# Replacements in a nanobody designed against a YmaF family protein

Target, a YmaF family protein from Eubacteriales: MNEDIKKPCHPKQHVHEVTGSVKIAGCCEYAHNHRFATVSSEAIPCDGTHVHEVKFQTDSCNGHTHEFCGTSSPAIDVGCGKHVHLIKGCTSMDAGHKHDFIVATLIENPVCD

Starting nanobody, numbered sequentially along the chain: QVQLQESGGGSVQPGGSLTLSCAASGYISRNTIFGWFRQAPGKENEGVAAISVRTGSTTYADSVKGRFTISRDNAKDTVYLRMNSLKPEDTAIYYCASVDLDYEYRDAAAYWGQGTQVTVSS

A model of the two together, with the target as the first chain:
């Protein structure tokens, strides 16, 4: 077969919106959580799939915020050619504590014509 | 509300096998993703395997491909992680998690259990 046909560039890179809340931390009247909304890095290929870097700063609560930087799960197919990623993590230590969280990204929705 | 309870952890020698179970109770929508995560002391959480309820599609971290298998019993809302050829670096607390992709407010759509310890020692 003829393998000389030049292919166009690979499909556009994509990102995912990542929104959610961290779990409650603190005791009694100091119990609180934070919200986050960010967009992942572009896809990072690995072993027949890909991951994304996710980083965010939470909203402010009780005069402080938290940060997170980490790597998502590999892509999880959810039908109709769409996929998501999961992230489970723990925020930075700020104001003497951290928050745990788990979130699924929104599906990838690249700008395509 | 979803409650998840992991079981099946324990100690095993390298090369051994374990199967973890995760019993889910509460409303499980068809757009739920179940996943297994693990965390070793001093390490970040690692997503090990995941399964889509809607499609049955599975995914695995590179570190466990070919050794671990995630599966789900549709009738009982139980998710399993069969772990073969275990290595000392698989030692961690394993958490079962669920995320419902239908939920408009994501902080009420994600759950995980208390974890189960897996120890692989020489």
């Amino acid at each position: 077969m003829n393998e000389d046909i030049k292919k166009p560039c690979h499909p556009k890179q994509h990102v995912h919106e990542v929104t959610g809340s961290v779990k409650i931390a603190g005791c009694c009247e100091y119990a609180h959580n934070h919200r986050f909304a960010t967009v992942s890095s572009e896809a990072i290929p690995c072993d027949g799939t890909h991951v994304h870097e996710v980083k965010f700063q939470t909203d402010s609560c009780n005069g402080h915020t938290h940060e997170f930087c980490g790597t998502s799960s590999p892509a999880i197919d959810v039908g109709c050619g769409k996929h998501v990623h999961l992230i489970k993590g723990c925020t930075s230590m700020d104001a003497g504590h951290k928050h745990d969280f788990i979130v699924a990204t929104l599906i990838e929705n690249p700008v395509c014509d | 509300q979803v409650q998840l309870q992991e079981s099946g952890g324990g100690s095993v020698q390298p090369g051994g096998s374990l199967t973890l179970s995760c019993a889910a109770s509460g409303y499980i929508s068809r757009n739920t993703i179940f996943g297994w995560f693990r965390q070793a002391p001093g390490k970040e959480n690692e997503g090990v395997a995941a399964i889509s309820v809607r499609t049955g599609s599975t995914t695995y971290a590179d570190s466990v491909k070919g050794r671990f298998t995630i599966s789900r019993d549709n009738a009982k809302d139980t998710v399993y992680l069969r772990m073969n050829s275990l290595k000392p670096e698989d030692t961690a607390i394993y958490y079962c998690a669920s995320v419902d992709l239908d939920y408009e407010y994501r902080d009420a759509a994600a759950y995980w259990g208390q974890g189960t310890q897996v120890t692989v020692s020489s």

All structures and outcomes described here come from computational prediction, and none is measured in an experiment.

## 1. T55N and L101M

The first mutant combines T55N in CDR2 with L101M in CDR3 and is predicted to destabilize the complex. Binder T55 hydrogen-bonds to the backbone of target D77 and rests against target V78, whereas N55 bonds to D77 without that packing. Binder L101 touches target V78 and V84, while M101 touches V84 and A104. Both replacements give up nonpolar contact with V78, a plausible cause of the decline. The starting sequence remains the working design.

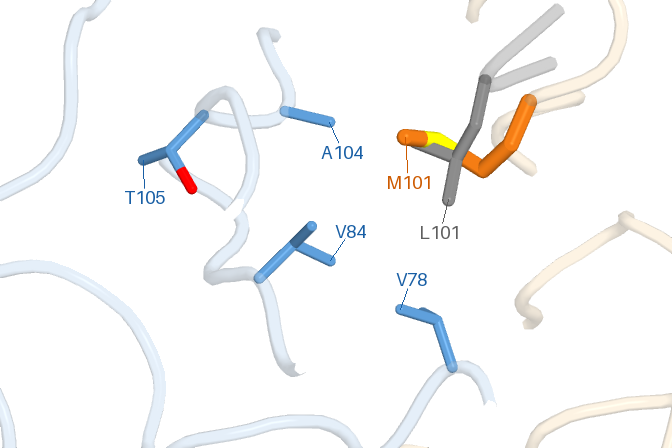
L101M is shown near target V78, V84, A104 and T105, with the old side chain gray, the new one orange and target residues blue. Each close-up shows one of several predicted models, with close polar atoms joined by dashes; the text follows the consensus of the predictions, so the two can differ.

## 2. S52E and L101F

With S52E in CDR2 and L101F in CDR3, the modelled interface deteriorates sharply. Binder S52 originally grazes target D77, and L101 lies against target V78 and V84. The mutant cannot be placed reliably on the target, so its contacts are unknown. Glutamate might be repelled by D77, or the aromatic ring might crowd the valines. Neither replacement is kept.

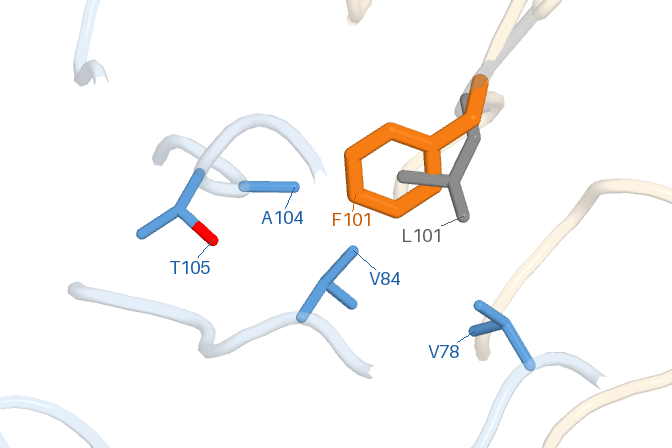
L101F is overlaid on the earlier design's pose, beside target V78, V84, A104 and T105.

## 3. T59Y

The single CDR2 replacement T59Y is predicted to diminish binding greatly. Binder T59 hydrogen-bonds to the backbone of target A75 and packs against A75 and I76, but no dependable binding arrangement emerges with tyrosine. Both side chains carry a hydroxyl, yet tyrosine holds it much farther out, on a ring that probably does not fit this close approach. T59 stays.

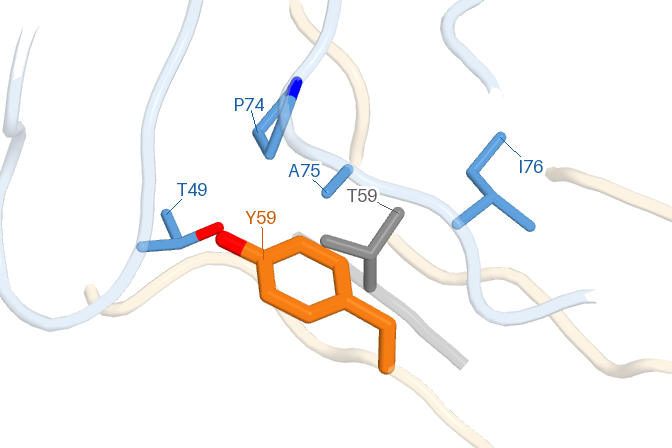
T59Y is shown with target T49, P74, A75 and I76.

## 4. S57P and V99M

Together, S57P in CDR2 and V99M in CDR3 are predicted to destabilize the complex severely. Binder S57 only brushes target D77, while V99 sits on a hydrophobic strand surface formed by target L86, I102 and A104. The mutant's position is uncertain. Proline could distort CDR2, and methionine could be too long for the space valine fills, but the two effects cannot be separated. Both are discarded.

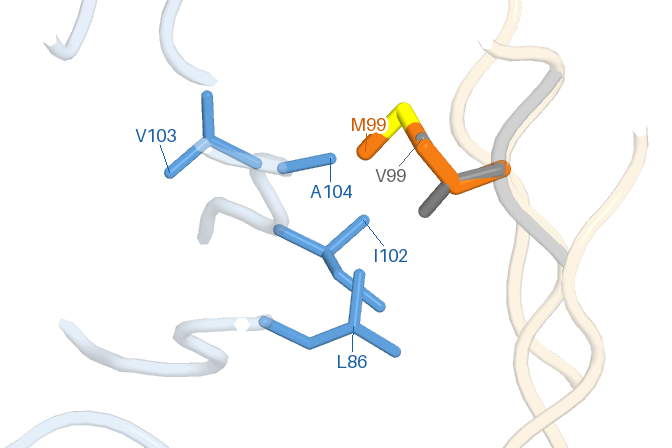
V99M is shown with target L86, I102, V103 and A104.

## 5. I33F

I33F, in CDR1, makes the modelled interface deteriorate markedly. Binder I33 packs against target I76 and L86, and the phenylalanine mutant has no convincing docked position. Because both residues are hydrophobic, the likely problem is the size or rigidity of the ring. The working design keeps I33.

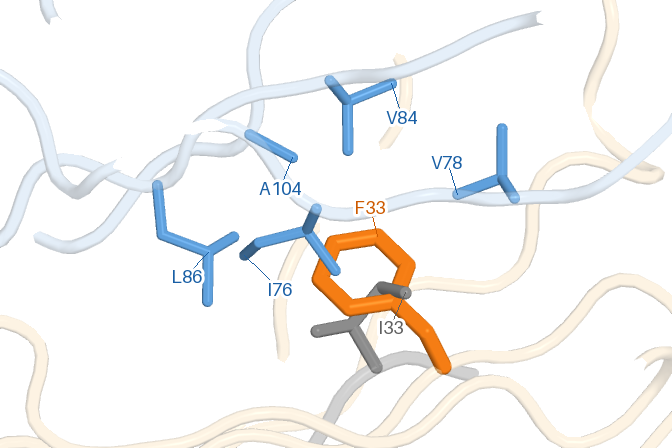
I33F is shown among target I76, V78, V84, L86 and A104.

## 6. S57D and Y111R

Pairing S57D in CDR2 with Y111R in CDR3 is predicted to diminish binding. Binder S57 and Y111 make only glancing contact with target D77 and I102, respectively. In the mutant, D57 presses against the acidic target D77, and R111 lies near the basic target K23. Each replacement brings like charges together, so repulsion at either site could account for the loss. The pair is dropped.

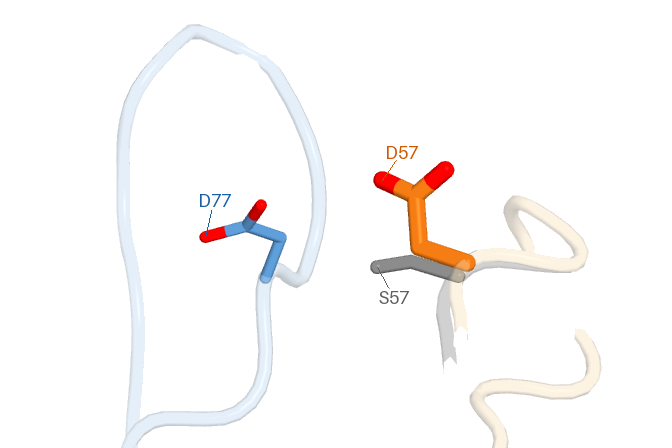
S57D is shown beside target D77.

## 7. T59N and A110G

With T59N in CDR2 and A110G in CDR3, the modelled interface improves. Binder N59 preserves the hydrogen bond to the target A75 backbone, while its packing moves from A75 and I76 to P74 and A75. A short polar side chain appears to suit this target loop.

Binder G110 loses alanine's contact with target I102 but keeps the backbone hydrogen bond to target K23, and the backbone of binder D107 now bonds to K23 too. Glycine may let CDR3 settle around the lysine, although neither replacement is tested alone. Both enter the working design.

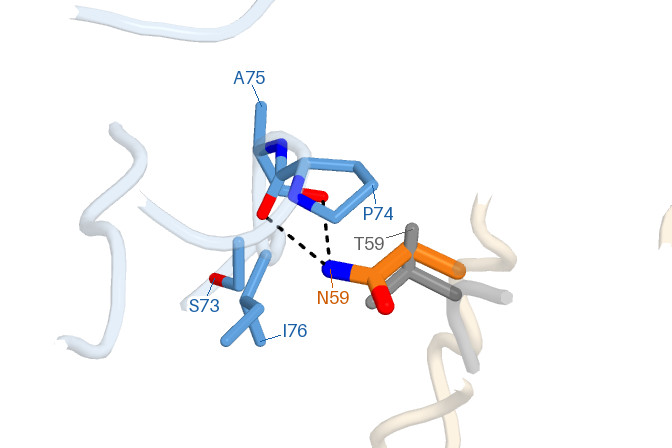
T59N is shown with target S73, P74, A75 and I76.

## 8. S52M

The CDR2 replacement S52M is predicted to boost binding. Binder S52 scarcely reaches target I76 and D77, whereas the longer, nonpolar methionine packs against target V78. Nearby, binder T55 loses its own V78 contact and its hydrogen bond to the D77 backbone. The new hydrophobic packing apparently outweighs those losses, and M52 is carried forward.

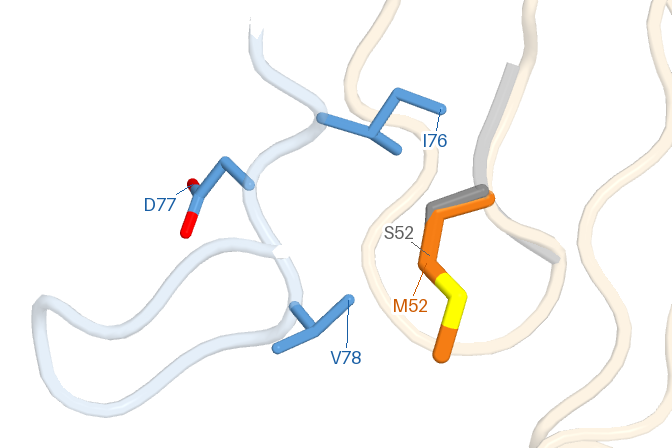
S52M is shown with target I76, D77 and V78.

## 9. A50M and Y111I

A50M in CDR2 and Y111I in CDR3 leave predicted binding essentially unchanged. Binder A50 touches only target I76, while M50 also reaches S73 and L86. Binder position 111 stays in marginal contact with target I102.

Elsewhere, binder M52, T55 and N59 gain packing with target I76, V78 and P74, respectively, but binder I33 loses target I76 and binder V99 loses target A104. These gains and losses may cancel. The working design stays as it is.

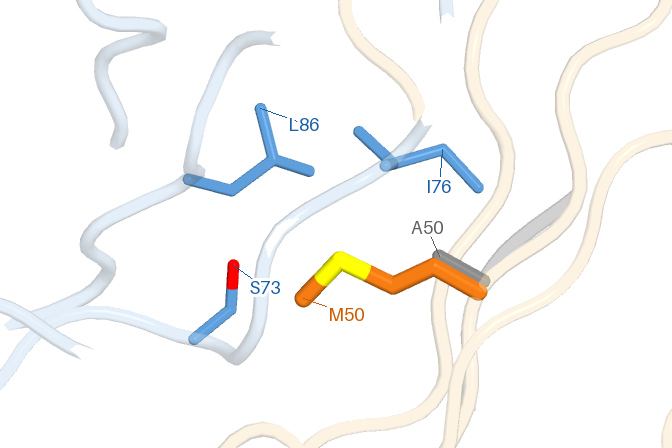
A50M is shown with target S73, I76 and L86.

## 10. N59L and L101V

The mutant carrying N59L and L101V is predicted to destabilize the complex substantially. Binder L59 packs against target P74 and I76, but its side chain cannot reproduce asparagine's hydrogen bond to the A75 backbone. Binder L101 only skims target V78 and A104 in the working design, and V101 is similarly peripheral.

The nanobody also shifts. Its T55 regains target D77 and V78 and its Y103 meets target I107, while its F37, A50 and D62 lose packing with target L86, I76 and D47, respectively. Loss of the polar anchor at position 59 may permit this movement, though L101V could contribute. Neither replacement is retained.

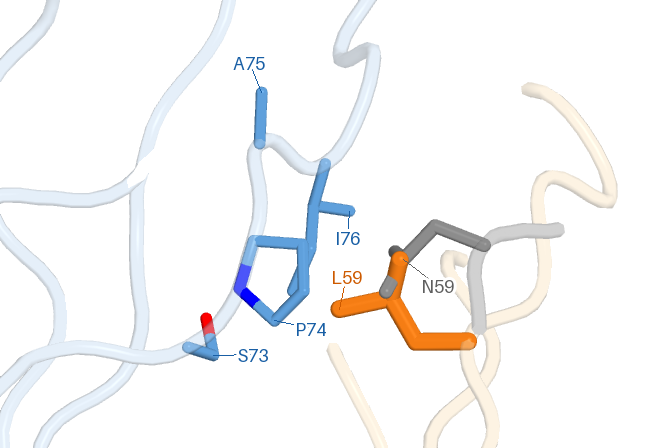
N59L is shown with target S73, P74, A75 and I76.

## 11. I33V and G110L

Combining I33V with G110L is predicted to diminish binding steeply. In the working design, I33 contacts target I76 and L86, and the G110 backbone bonds to target K23. The mutant's placement is too uncertain to assign contacts. Valine may underfill the hydrophobic site, or leucine may obstruct the approach of CDR3 to K23. The pair is set aside.

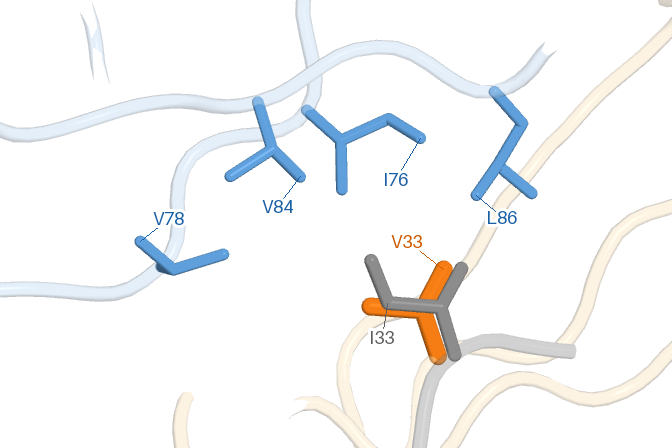
I33V is shown with target I76, V78, V84 and L86.

## 12. L101F and G110F

When CDR3 receives both L101F and G110F, the modelled interface deteriorates severely. Binder L101 lightly touches target V78 and A104, and G110 bonds to target K23, but the mutant yields no trustworthy arrangement. The result echoes mutant 2 for L101F and mutant 11 for a large residue at 110. Crowding is plausible at either site, though neither is isolated. The working design is unchanged.

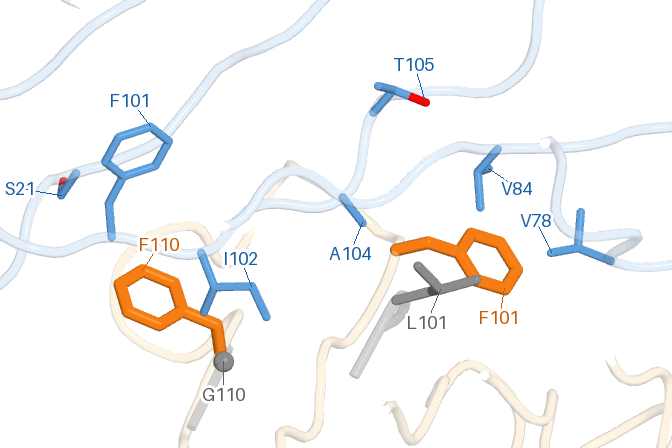
G110F and L101F are shown with target residues including S21, V78, V84, I102 and A104.

## 13. R54F

R54F, in CDR2, has no appreciable effect on the predicted stability of the complex. Binder R54 hydrogen-bonds to the backbone of target V78, whereas F54 makes no persistent target contact. Meanwhile, binder T55 recovers its bond to the target D77 backbone and its packing against V78, which may compensate. The arginine seems dispensable, but it stays in the working design.

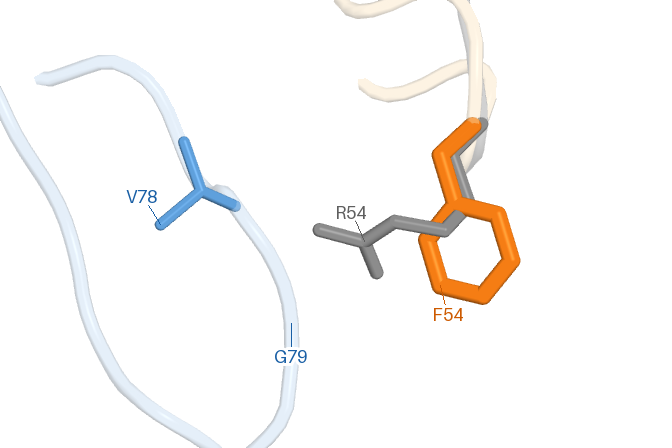
R54F is shown near target V78 and G79.

## 14. A50F and T55Y

The CDR2 pair A50F and T55Y is predicted to stabilize the complex. Where binder A50 touches target I76 alone, F50 spreads across S73, P74, I76 and L86. Binder T55 has only faint contacts in the working design, while Y55 lies against target V78 and G79.

Binder N59 also gains a hydrogen bond to target D77, although binder R54 loses its bond to target V78 and binder V99 loses target A104. The rings probably cover nonpolar surface that the smaller residues leave open, but their individual contributions are unresolved. Both join the working design.

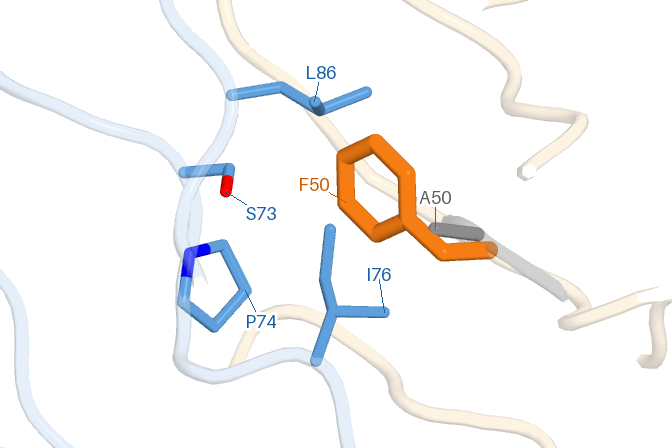
A50F is shown with target S73, P74, I76 and L86.

## 15. R106G and A109I

With R106G and A109I in CDR3, the modelled interface holds about level. Neither original binder residue contacts the target consistently. Afterwards, G106 just grazes target T19 and I109 still has no lasting partner, which suggests that these side chains contribute little to the interface. Neither replacement is adopted.

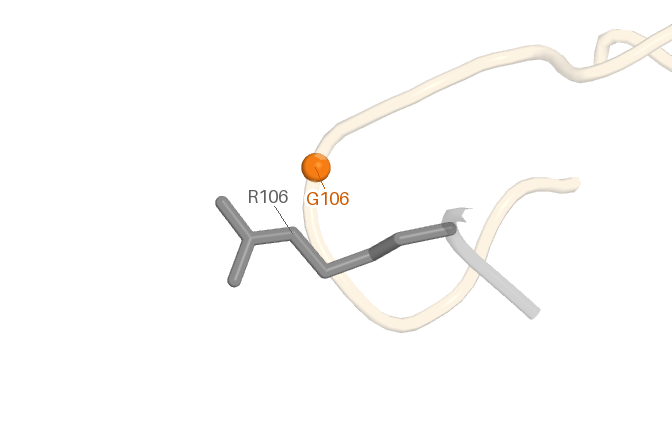
R106G is shown with the old binder overlaid on the new pose and no target residue close enough to draw.

## 16. I33M

The CDR1 replacement I33M is predicted to diminish binding sharply. Binder M33 touches target I76 and L86 just as isoleucine does, so the local contacts do not explain the drop. Farther away, binder Y55 loses its packing with target V78 and G79, and binder N59 its packing with target A75. Considered alongside I33F and the paired I33V, this suggests that isoleucine's particular size and branching help seat the nanobody. I33 is retained.

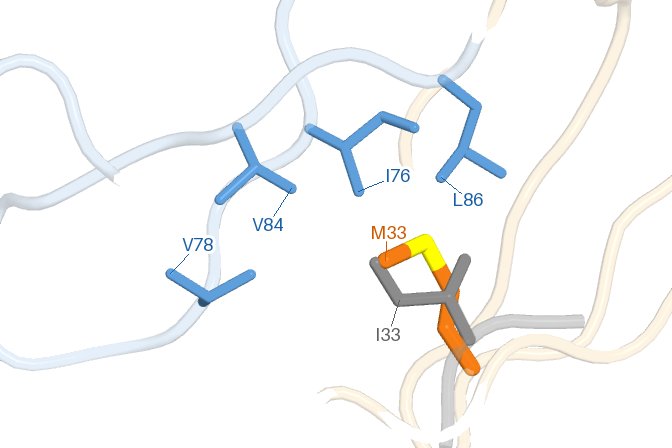
I33M is shown with target I76, V78, V84 and L86.

## The final design and what the target favors

Mutant 14 is the best design overall. It carries A50F, S52M, T55Y, T59N and A110G, and its confidently modelled interface is greatly improved over the start.

Final sequence: QVQLQESGGGSVQPGGSLTLSCAASGYISRNTIFGWFRQAPGKENEGVAFIMVRYGSTNYADSVKGRFTISRDNAKDTVYLRMNSLKPEDTAIYYCASVDLDYEYRDAAGYWGQGTQVTVSS

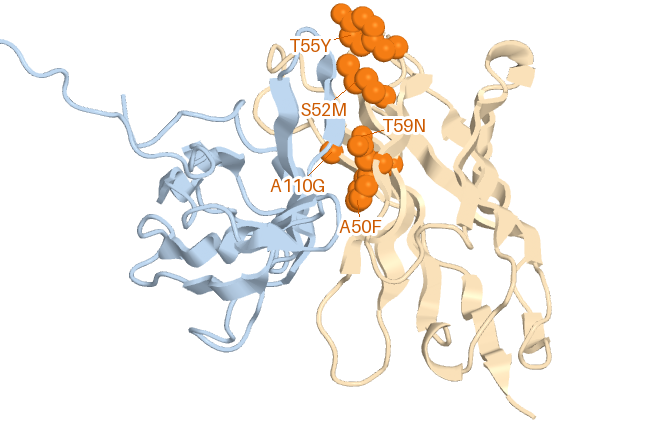
The final complex is shown with the target pale blue, the binder pale orange and the side chains that differ from the start as orange spheres.

The predictions favor a binder that covers the target's hydrophobic strand residues I76, V78, L86 and I102. Binder I33 and F50 share I76 and L86, while binder M52, Y55 and L101 gather around V78. Binder F37 and V99 cover L86 and I102. Framework residues N45, Y95 and W112 engage target K88, with W112 also reaching I102, although no framework position is varied.

Added bulk is favored selectively in CDR2, with methionine at 52 and, as a pair, aromatic residues at 50 and 55. The preferred polar contacts come from asparagine at 59, which bonds to target A75 and D77, and from the backbone at 110, which bonds to target K23. Glycine there is favored together with N59.

The clearest things to avoid are phenylalanine or methionine in place of I33, and tyrosine at 59. Paired mutants argue more tentatively for keeping S57, V99 and L101, and against valine at 33, leucine at 59, bulky residues at 110, and like charges next to target D77 or K23.